Engineer: The target is a leucine-rich repeat protein from Bacteroides acidifaciens: MPLGIFQQCQNLTTVTLGSDCESLSDYCFDGCPLQHIYVKAVIPPVCQSNTFSGTENIFADCMLHVPVESLPIYRNHPTWKQFQHIKMSEATGI

The starting binder is a nanobody, numbered sequentially along its chain: QVQLVESGGGLVQVGGSLRLSCVVSGSVSSIAPIGWYRQAPGKRREMVADIRGKDIMLYAGSVKGRFTISRDNAKKTSYLQMNNVKPEDTGVYYCRLLASGDYWGQGTQVTVSS

Folding the sequences together gives this model.
């Protein structure tokens, strides 16, 4: 558990995952009240079982923005499909 | 011994751009989380951006779409690109590294003028 991650992250509401982001560790968003996730990666990052733990109601409340060419991939991905709100971003898909 | 030095602050007009740098020296992991904070006079210090590893960038809602955090691991440097700045962006900007210890820079002043 990454308890040493910044304790003053309660005002962080947006994350961008770069196009080279391949994986997300457990609890990497712990304590962050995320409202928007912008994923630039065409291939969904690999998640661990607790990647989104510590982020109450994230799947119901957070908007997931994905590359237009990747939308079906994210919507059918066993972990990322849990987000109830998935949109295409304006990204070019690099 | 770990040291952090911010630079790039100064006077910038509303709507303008400014790039802050935070150079990390000492023996520390190149992927250790780096946070950028700001403090306006009479206000509490607030986190505005956080970069974890190479490709995970988190932002406060107040700077979303205007600020971009990045890092160059070879140079052990984090950057905060501030675009479309507003008067409320005025303050002292600090970088922070949380590794085996909790390290802060001395801060760099950003002043947004009309």
């Amino acid at each position: 558990m990454p308890l040493g991650i910044f304790q003053q992250c309660q005002n962080l509401t947006t994350v961008t995952l770069g196009s080279d982001c391949e994986s997300l560790s457990d609890y990497c968003f712990d304590g962050c009240p995320l409202q928007h996730i912008y994923v630039k990666a065409v291939i969904p990052p690999v998640c661990q079982s607790n990647t989104f733990s510590g982020t109450e109601n994230i799947f119901a409340d957070c908007m997931l923005h994905v590359p237009v060419e990747s939308l079906p991939i994210y919507r059918n991905h066993p972990t990322w499909k849990q987000f109830q709100h998935i949109k295409m971003s304006e990204a070019t898909g690099i | 011994q770990v040291q952090l030095v911010e630079s790039g602050g100064g006077l910038v007009q509303v709507g303008g751009s400014l790039r802050l740098s935070c150079v990390v020296s000492g023996s520390v992991s190149s992927i250790a989380p780096i946070g950028w904070y700001r403090q306006a006079p009479g206000k509490r210090r607030e986190m505005v951006a956080d970069i974890r590893g190479k490709d995970i960038m988190l932002y406060a809602g107040s700077v979303k779409g205007r600020f971009t955090i990045s890092r160059d691991n070879a140079k052990k440097t984090s950057y905060l690109q501030m675009n479309n700045v507003k008067p409320e962006d005025t303050g002292v900007y600090y970088c922070r590294l949380l590794a085996s210890g909790d390290y802060w820079g001395q801060g760099t002043q950003v002043t947004v003028s009309s």

How does it sit?

Analyst: Every structure and binding outcome here is computed rather than measured. The binder's CDR2 runs along a target strand, with Asp55, Met57 and Tyr59 pairing backbones with the Thr13 to Gly18 stretch. Between them, Ile56 rests against target Leu17 and Leu24, and Leu58 against target Leu12, Val15 and Cys32. Binder Pro33, Met47, Asp50, Arg96 and Leu98 gather around target Phe6, while framework Lys64 reaches target His36 and Tyr38.

Engineer: What's the predicted outcome of the binder substitution Y59N?

Analyst: A large reduction in binding. Tyr59 pairs with the backbone of target Thr13 and Thr14, and the variant has no reliable placement. Asparagine could make the same backbone bonds, so these contacts don't explain the loss.

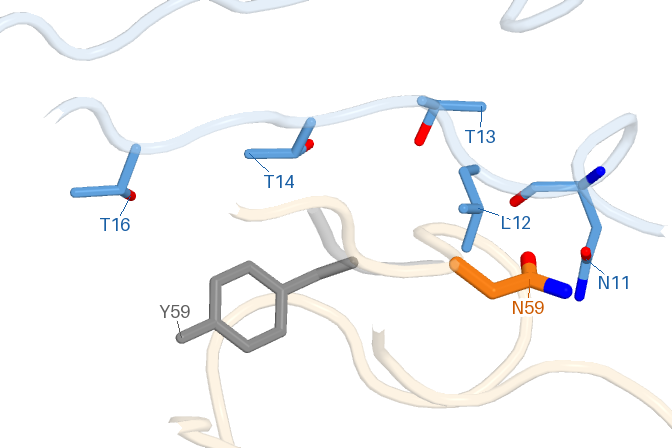
Y59N overlaid on the earlier pose near target Thr13 and Thr14, with the old side chain gray, the new one orange and target residues blue. Dashes in these pictures mark polar contacts in a single prediction; some don't hold up in repeat predictions, and the text doesn't count them.

Engineer: Does L98S reduce predicted binding?

Analyst: No, it increases it, and this variant becomes the baseline. In CDR3, Leu98 touches target Ile5 and Phe6, whereas serine makes no lasting contact. Elsewhere, binder Lys54 gains contact with target Asp20, and binder Ile56 with target Cys21. A smaller residue may let CDR2 settle better.

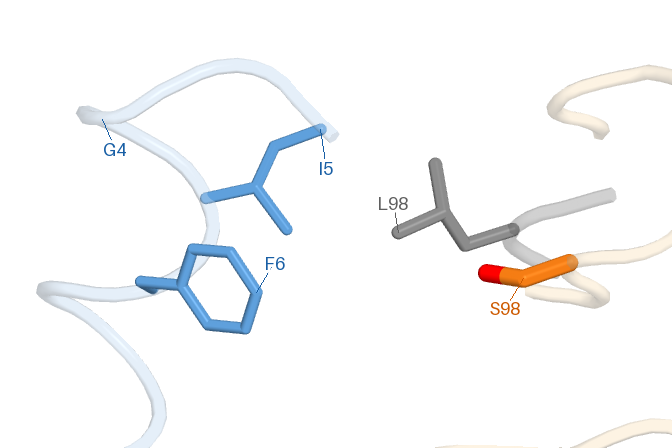
L98S beside target Ile5 and Phe6.

Engineer: Any binding penalty from R52P, Y59E and D102Y together?

Analyst: Yes, a large predicted penalty, with no dependable pose. In the baseline, Arg52 hydrogen-bonds to target Cys28's backbone, Tyr59 pairs with the strand, and CDR3's Asp102 grazes target Ile5. Proline cannot replace arginine's bond, but no single substitution can be blamed.

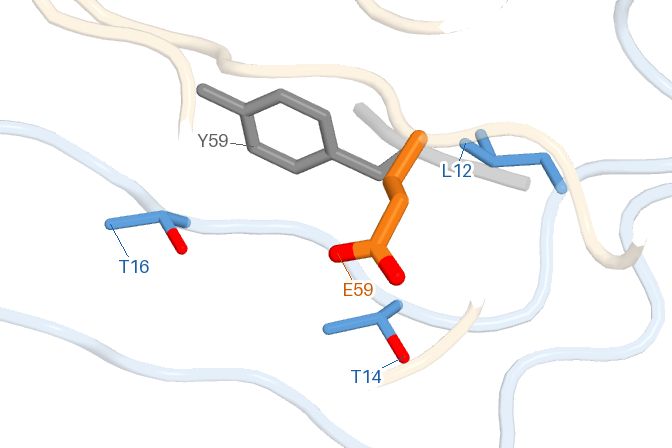
Y59E near target Leu12, Thr14 and Thr16.

Engineer: My colleague expects I56L to bind more poorly than the baseline. Is that so?

Analyst: Yes, far more poorly in the prediction. Ile56 fits against target Leu17, Cys21 and Leu24, while the leucine variant finds no clear position. Both are hydrophobic, so where the side chain branches probably matters.

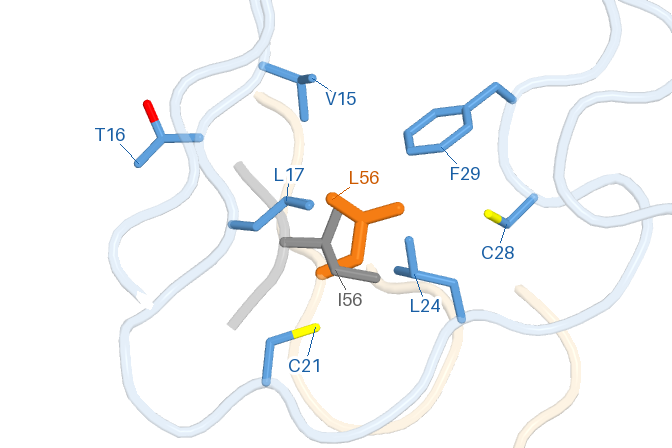
I56L among target Leu17, Cys21 and Leu24.

Engineer: What does L58F do to binding?

Analyst: It brings a large predicted reduction. Phenylalanine keeps leucine's contacts with target Leu12, Val15 and Phe29 and adds Cys32 and Leu34. However, binder Lys54 and Asp55 lose their packing around target Asp20, though Asp55 gains a bond to target Cys21's backbone. The bulkier ring may shift CDR2.

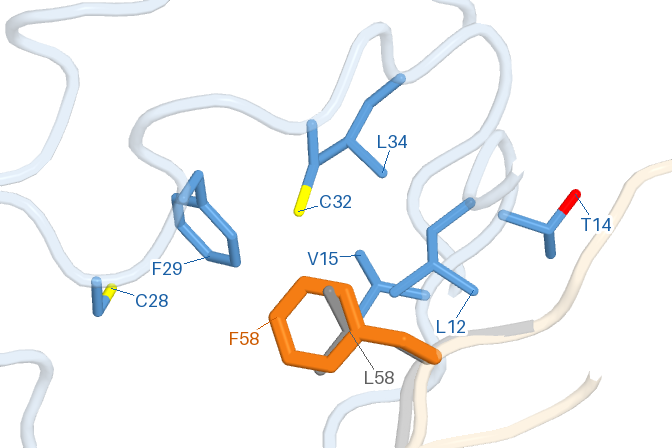
L58F among target Leu12, Val15, Phe29, Cys32 and Leu34.

Engineer: Does combining R52Y, L58I and Y59M reduce binding?

Analyst: Yes, predicted binding falls sharply. The original residues hold the target's Cys28 backbone, hydrophobic patch and strand edge, respectively. With all three changed, no convincing complex emerges, and their effects can't be separated.

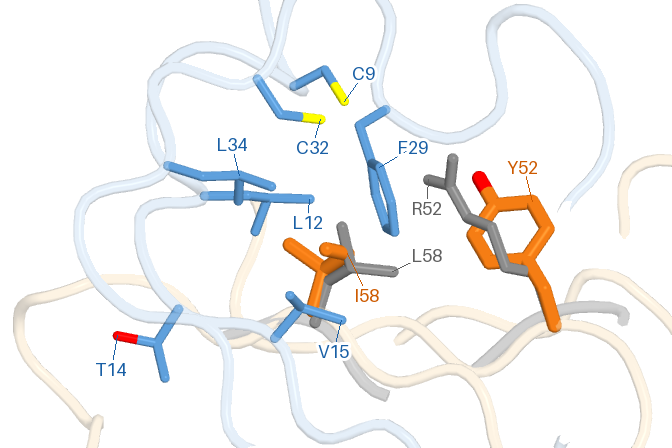
L58I and R52Y overlaid on the earlier pose, with target Cys9, Leu12, Val15 and Phe29.

Engineer: Any penalty from K54F, D55Q and R96K?

Analyst: None; it's a predicted bonus, and all three join the baseline. Phe54 gives up lysine's contact with target Asp20. Gln55 keeps the backbone pairing with target Gly18 and bonds to the backbone of Asp20 and Cys21, without aspartate's negative charge beside Asp20. Position 96 trades packing against target Ile5 for a hydrogen bond to Gln8. Relief of charge repulsion is plausible, but this variant doesn't isolate it.

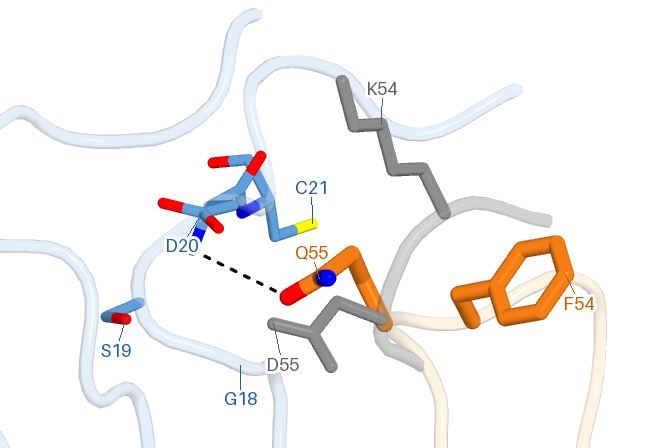
D55Q and K54F beside target Gly18 through Cys21.

Engineer: My colleague thinks L58F would weaken this baseline. What's your opinion?

Analyst: The prediction agrees, by a wide margin. Leucine touches target Leu12 and Val15, and phenylalanine adds Phe29 and Cys32. Extra contact again fails to help, suggesting the ring fits this patch poorly.

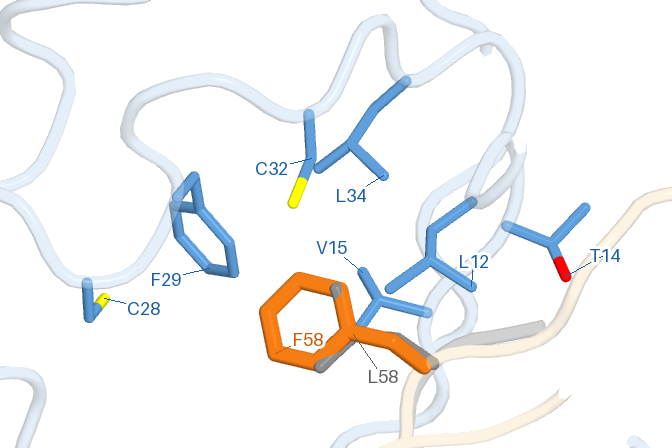
L58F with target Leu12, Val15, Phe29 and Cys32.

Engineer: What's the binding outcome of M57L?

Analyst: A large computed reduction, with the binder's placement uncertain. Met57 both pairs backbones with target Thr16 and lies against it. A flexible, unbranched side chain may suit that strand surface better than leucine.

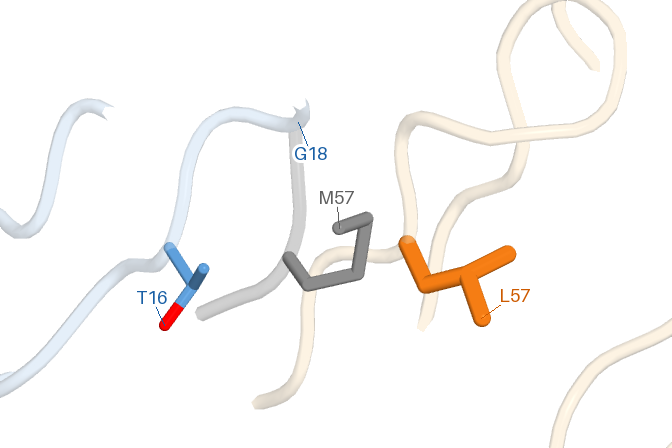
M57L near target Thr16 and Gly18.

Engineer: Do P33Q, L58V and Y59G together reduce binding?

Analyst: Yes, greatly, according to the prediction, and no pose is trustworthy. CDR1's Pro33 only brushes target Ile5, whereas Leu58 and Tyr59 sit centrally. Valine has less reach toward target Leu12 and Val15, and glycine may loosen the paired strand, but neither effect is isolated.

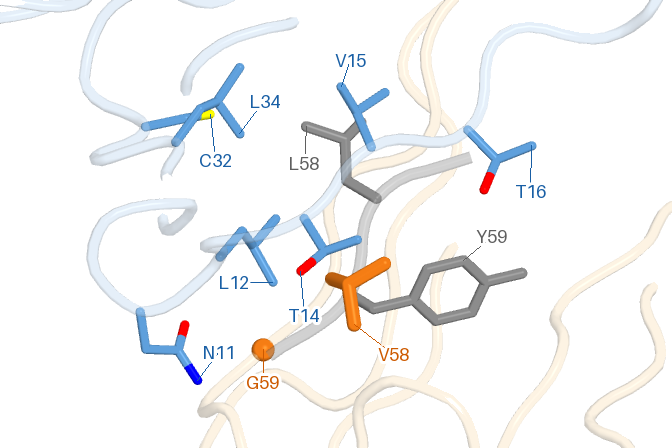
L58V and Y59G overlaid on the earlier pose near target Leu12, Thr14 and Val15.

Engineer: Any penalty from L58I alone?

Analyst: Yes, a heavy predicted one. Leucine nestles against target Leu12 and Val15, but its isomer leaves the binder without a clear pose. Size is unchanged, so branching nearer the backbone probably spoils the fit.

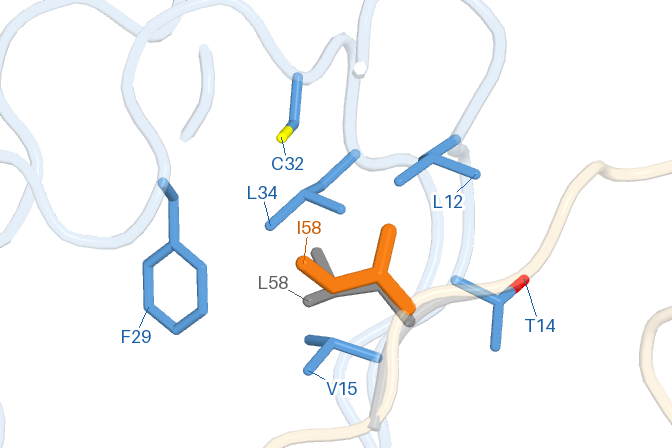
L58I overlaid on the earlier pose among target Leu12, Val15 and Phe29.

Engineer: Is it true, as my colleague suspects, that Q55Y binds more poorly than the baseline?

Analyst: Yes, predicted binding is weaker. Tyrosine keeps the backbone pairing with target Gly18 and still touches Asp20 and Cys21, but loses the hydrogen bonds to their backbone. Glutamine's amide seems better suited to that loop than a ring.

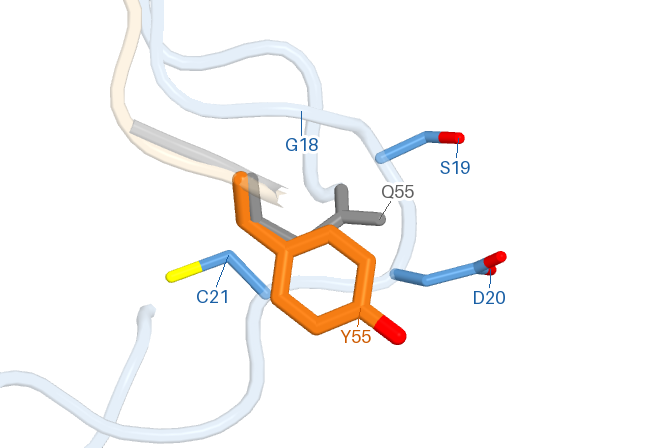
Q55Y beside target Gly18, Asp20 and Cys21.

Engineer: What comes of P33Y, F54K and Q55D?

Analyst: A large drop in predicted binding, with no settled arrangement. In the baseline, Pro33 and Phe54 make little contact, while Gln55 grips the target loop. Aspartate could restore repulsion with target Asp20, and Tyr33 could crowd target Ile5, but the cause is unresolved.

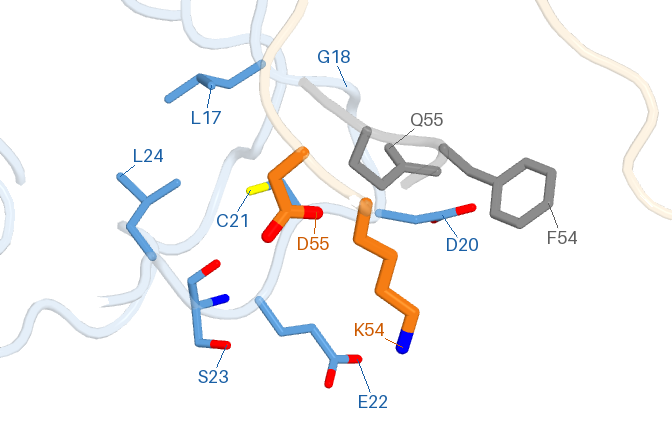
Q55D and F54K overlaid on the earlier pose near target Asp20, Cys21 and Glu22.

Engineer: Does K96H reduce binding?

Analyst: No, predicted binding holds about level, and the baseline keeps Lys96. Histidine loses the hydrogen bond to target Gln8 and finds no lasting replacement, so that bond appears dispensable.

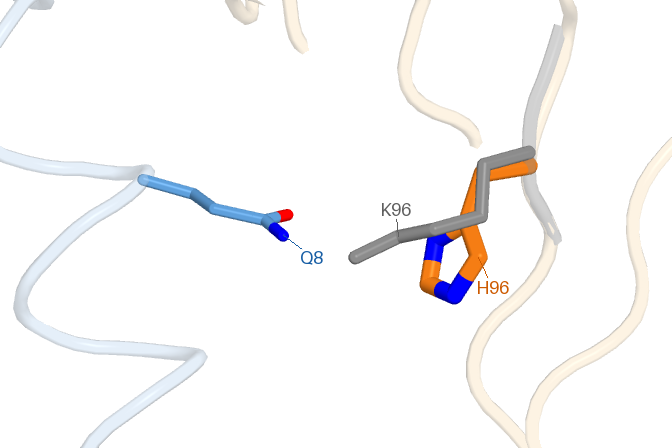
K96H beside target Gln8.

Engineer: Any penalty from R52V, L58Q and K96R?

Analyst: Yes, a severe predicted penalty, and the complex is ill-defined. Arg52 touches target Ile5 and makes a bond to Cys28 that valine's side chain cannot. Gln58 would bring a polar group to target Leu12 and Val15. Either may matter more than changing Lys96, which bonds to target Gln8.

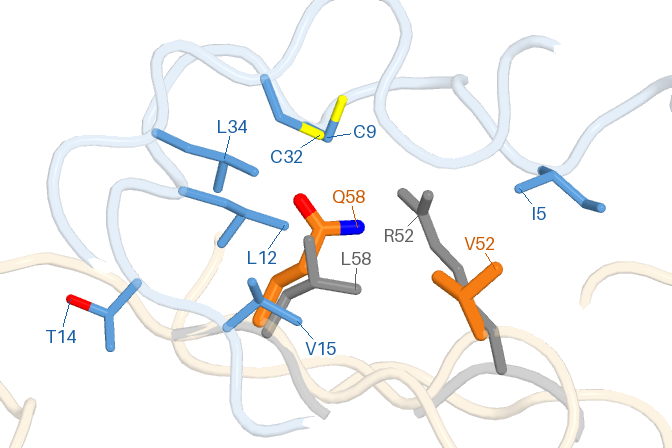
R52V and L58Q overlaid on the earlier pose with target Ile5, Leu12 and Val15.

Engineer: My colleague expects poorer binding from D50V, Q55M and M57Y. Do you?

Analyst: Yes, it's predicted to be far poorer, without a credible pose. Asp50 only skims target Leu12. Methionine lacks Gln55's amide for bonding to the target loop, and tyrosine replaces Met57 with a bulky ring by target Thr16. Their individual shares are unknown.

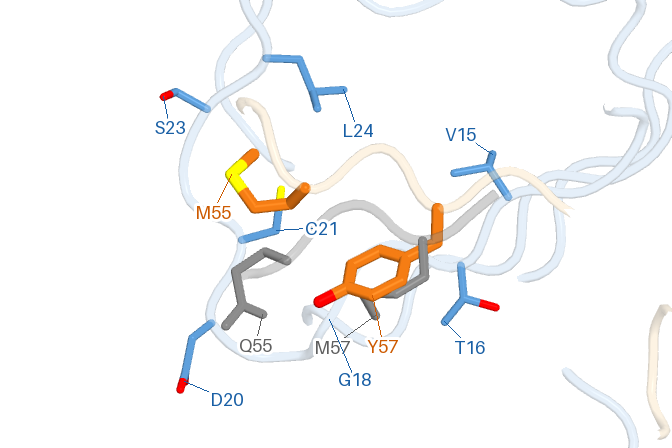
Q55M and M57Y overlaid on the earlier pose near target Thr16, Asp20 and Cys21.

Engineer: Which design is best overall?

Analyst: The one carrying K54F, D55Q, R96K and L98S, which has a confidently modelled interface and far better predicted binding than the start: QVQLVESGGGLVQVGGSLRLSCVVSGSVSSIAPIGWYRQAPGKRREMVADIRGFQIMLYAGSVKGRFTISRDNAKKTSYLQMNNVKPEDTGVYYCKLSASGDYWGQGTQVTVSS

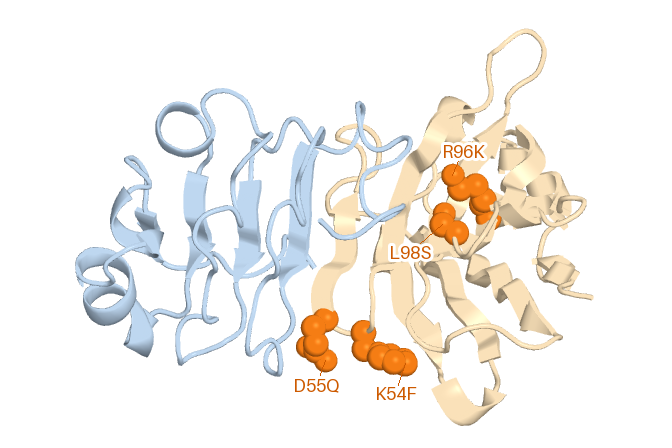
The final complex, with the target pale blue, the binder pale orange and side chains that differ from the start as orange spheres.

Engineer: What does this target want from a binder?

Analyst: The predictions favor a CDR2 that pairs backbones with target Thr13 to Gly18 and presents precisely shaped hydrophobic side chains: Ile56 against target Leu17 and Leu24, and Leu58 against target Leu12 and Val15. They favor keeping flexible Met57 and aromatic Tyr59, with a neutral hydrogen-bonding residue such as glutamine at 55. Around that core, binder Tyr37, Met47, Arg52, Gly61 and Lys64 bond to target Gln8, Asn11, Cys28, Thr13 and His36, respectively.

In CDR3, small, polar serine is preferred to leucine at 98, while 96 accepts lysine or histidine. The predictions argue against a ring at 55 or 58, probably against negative charge near target Asp20, and against even conservative substitutions at binder positions 56 to 58.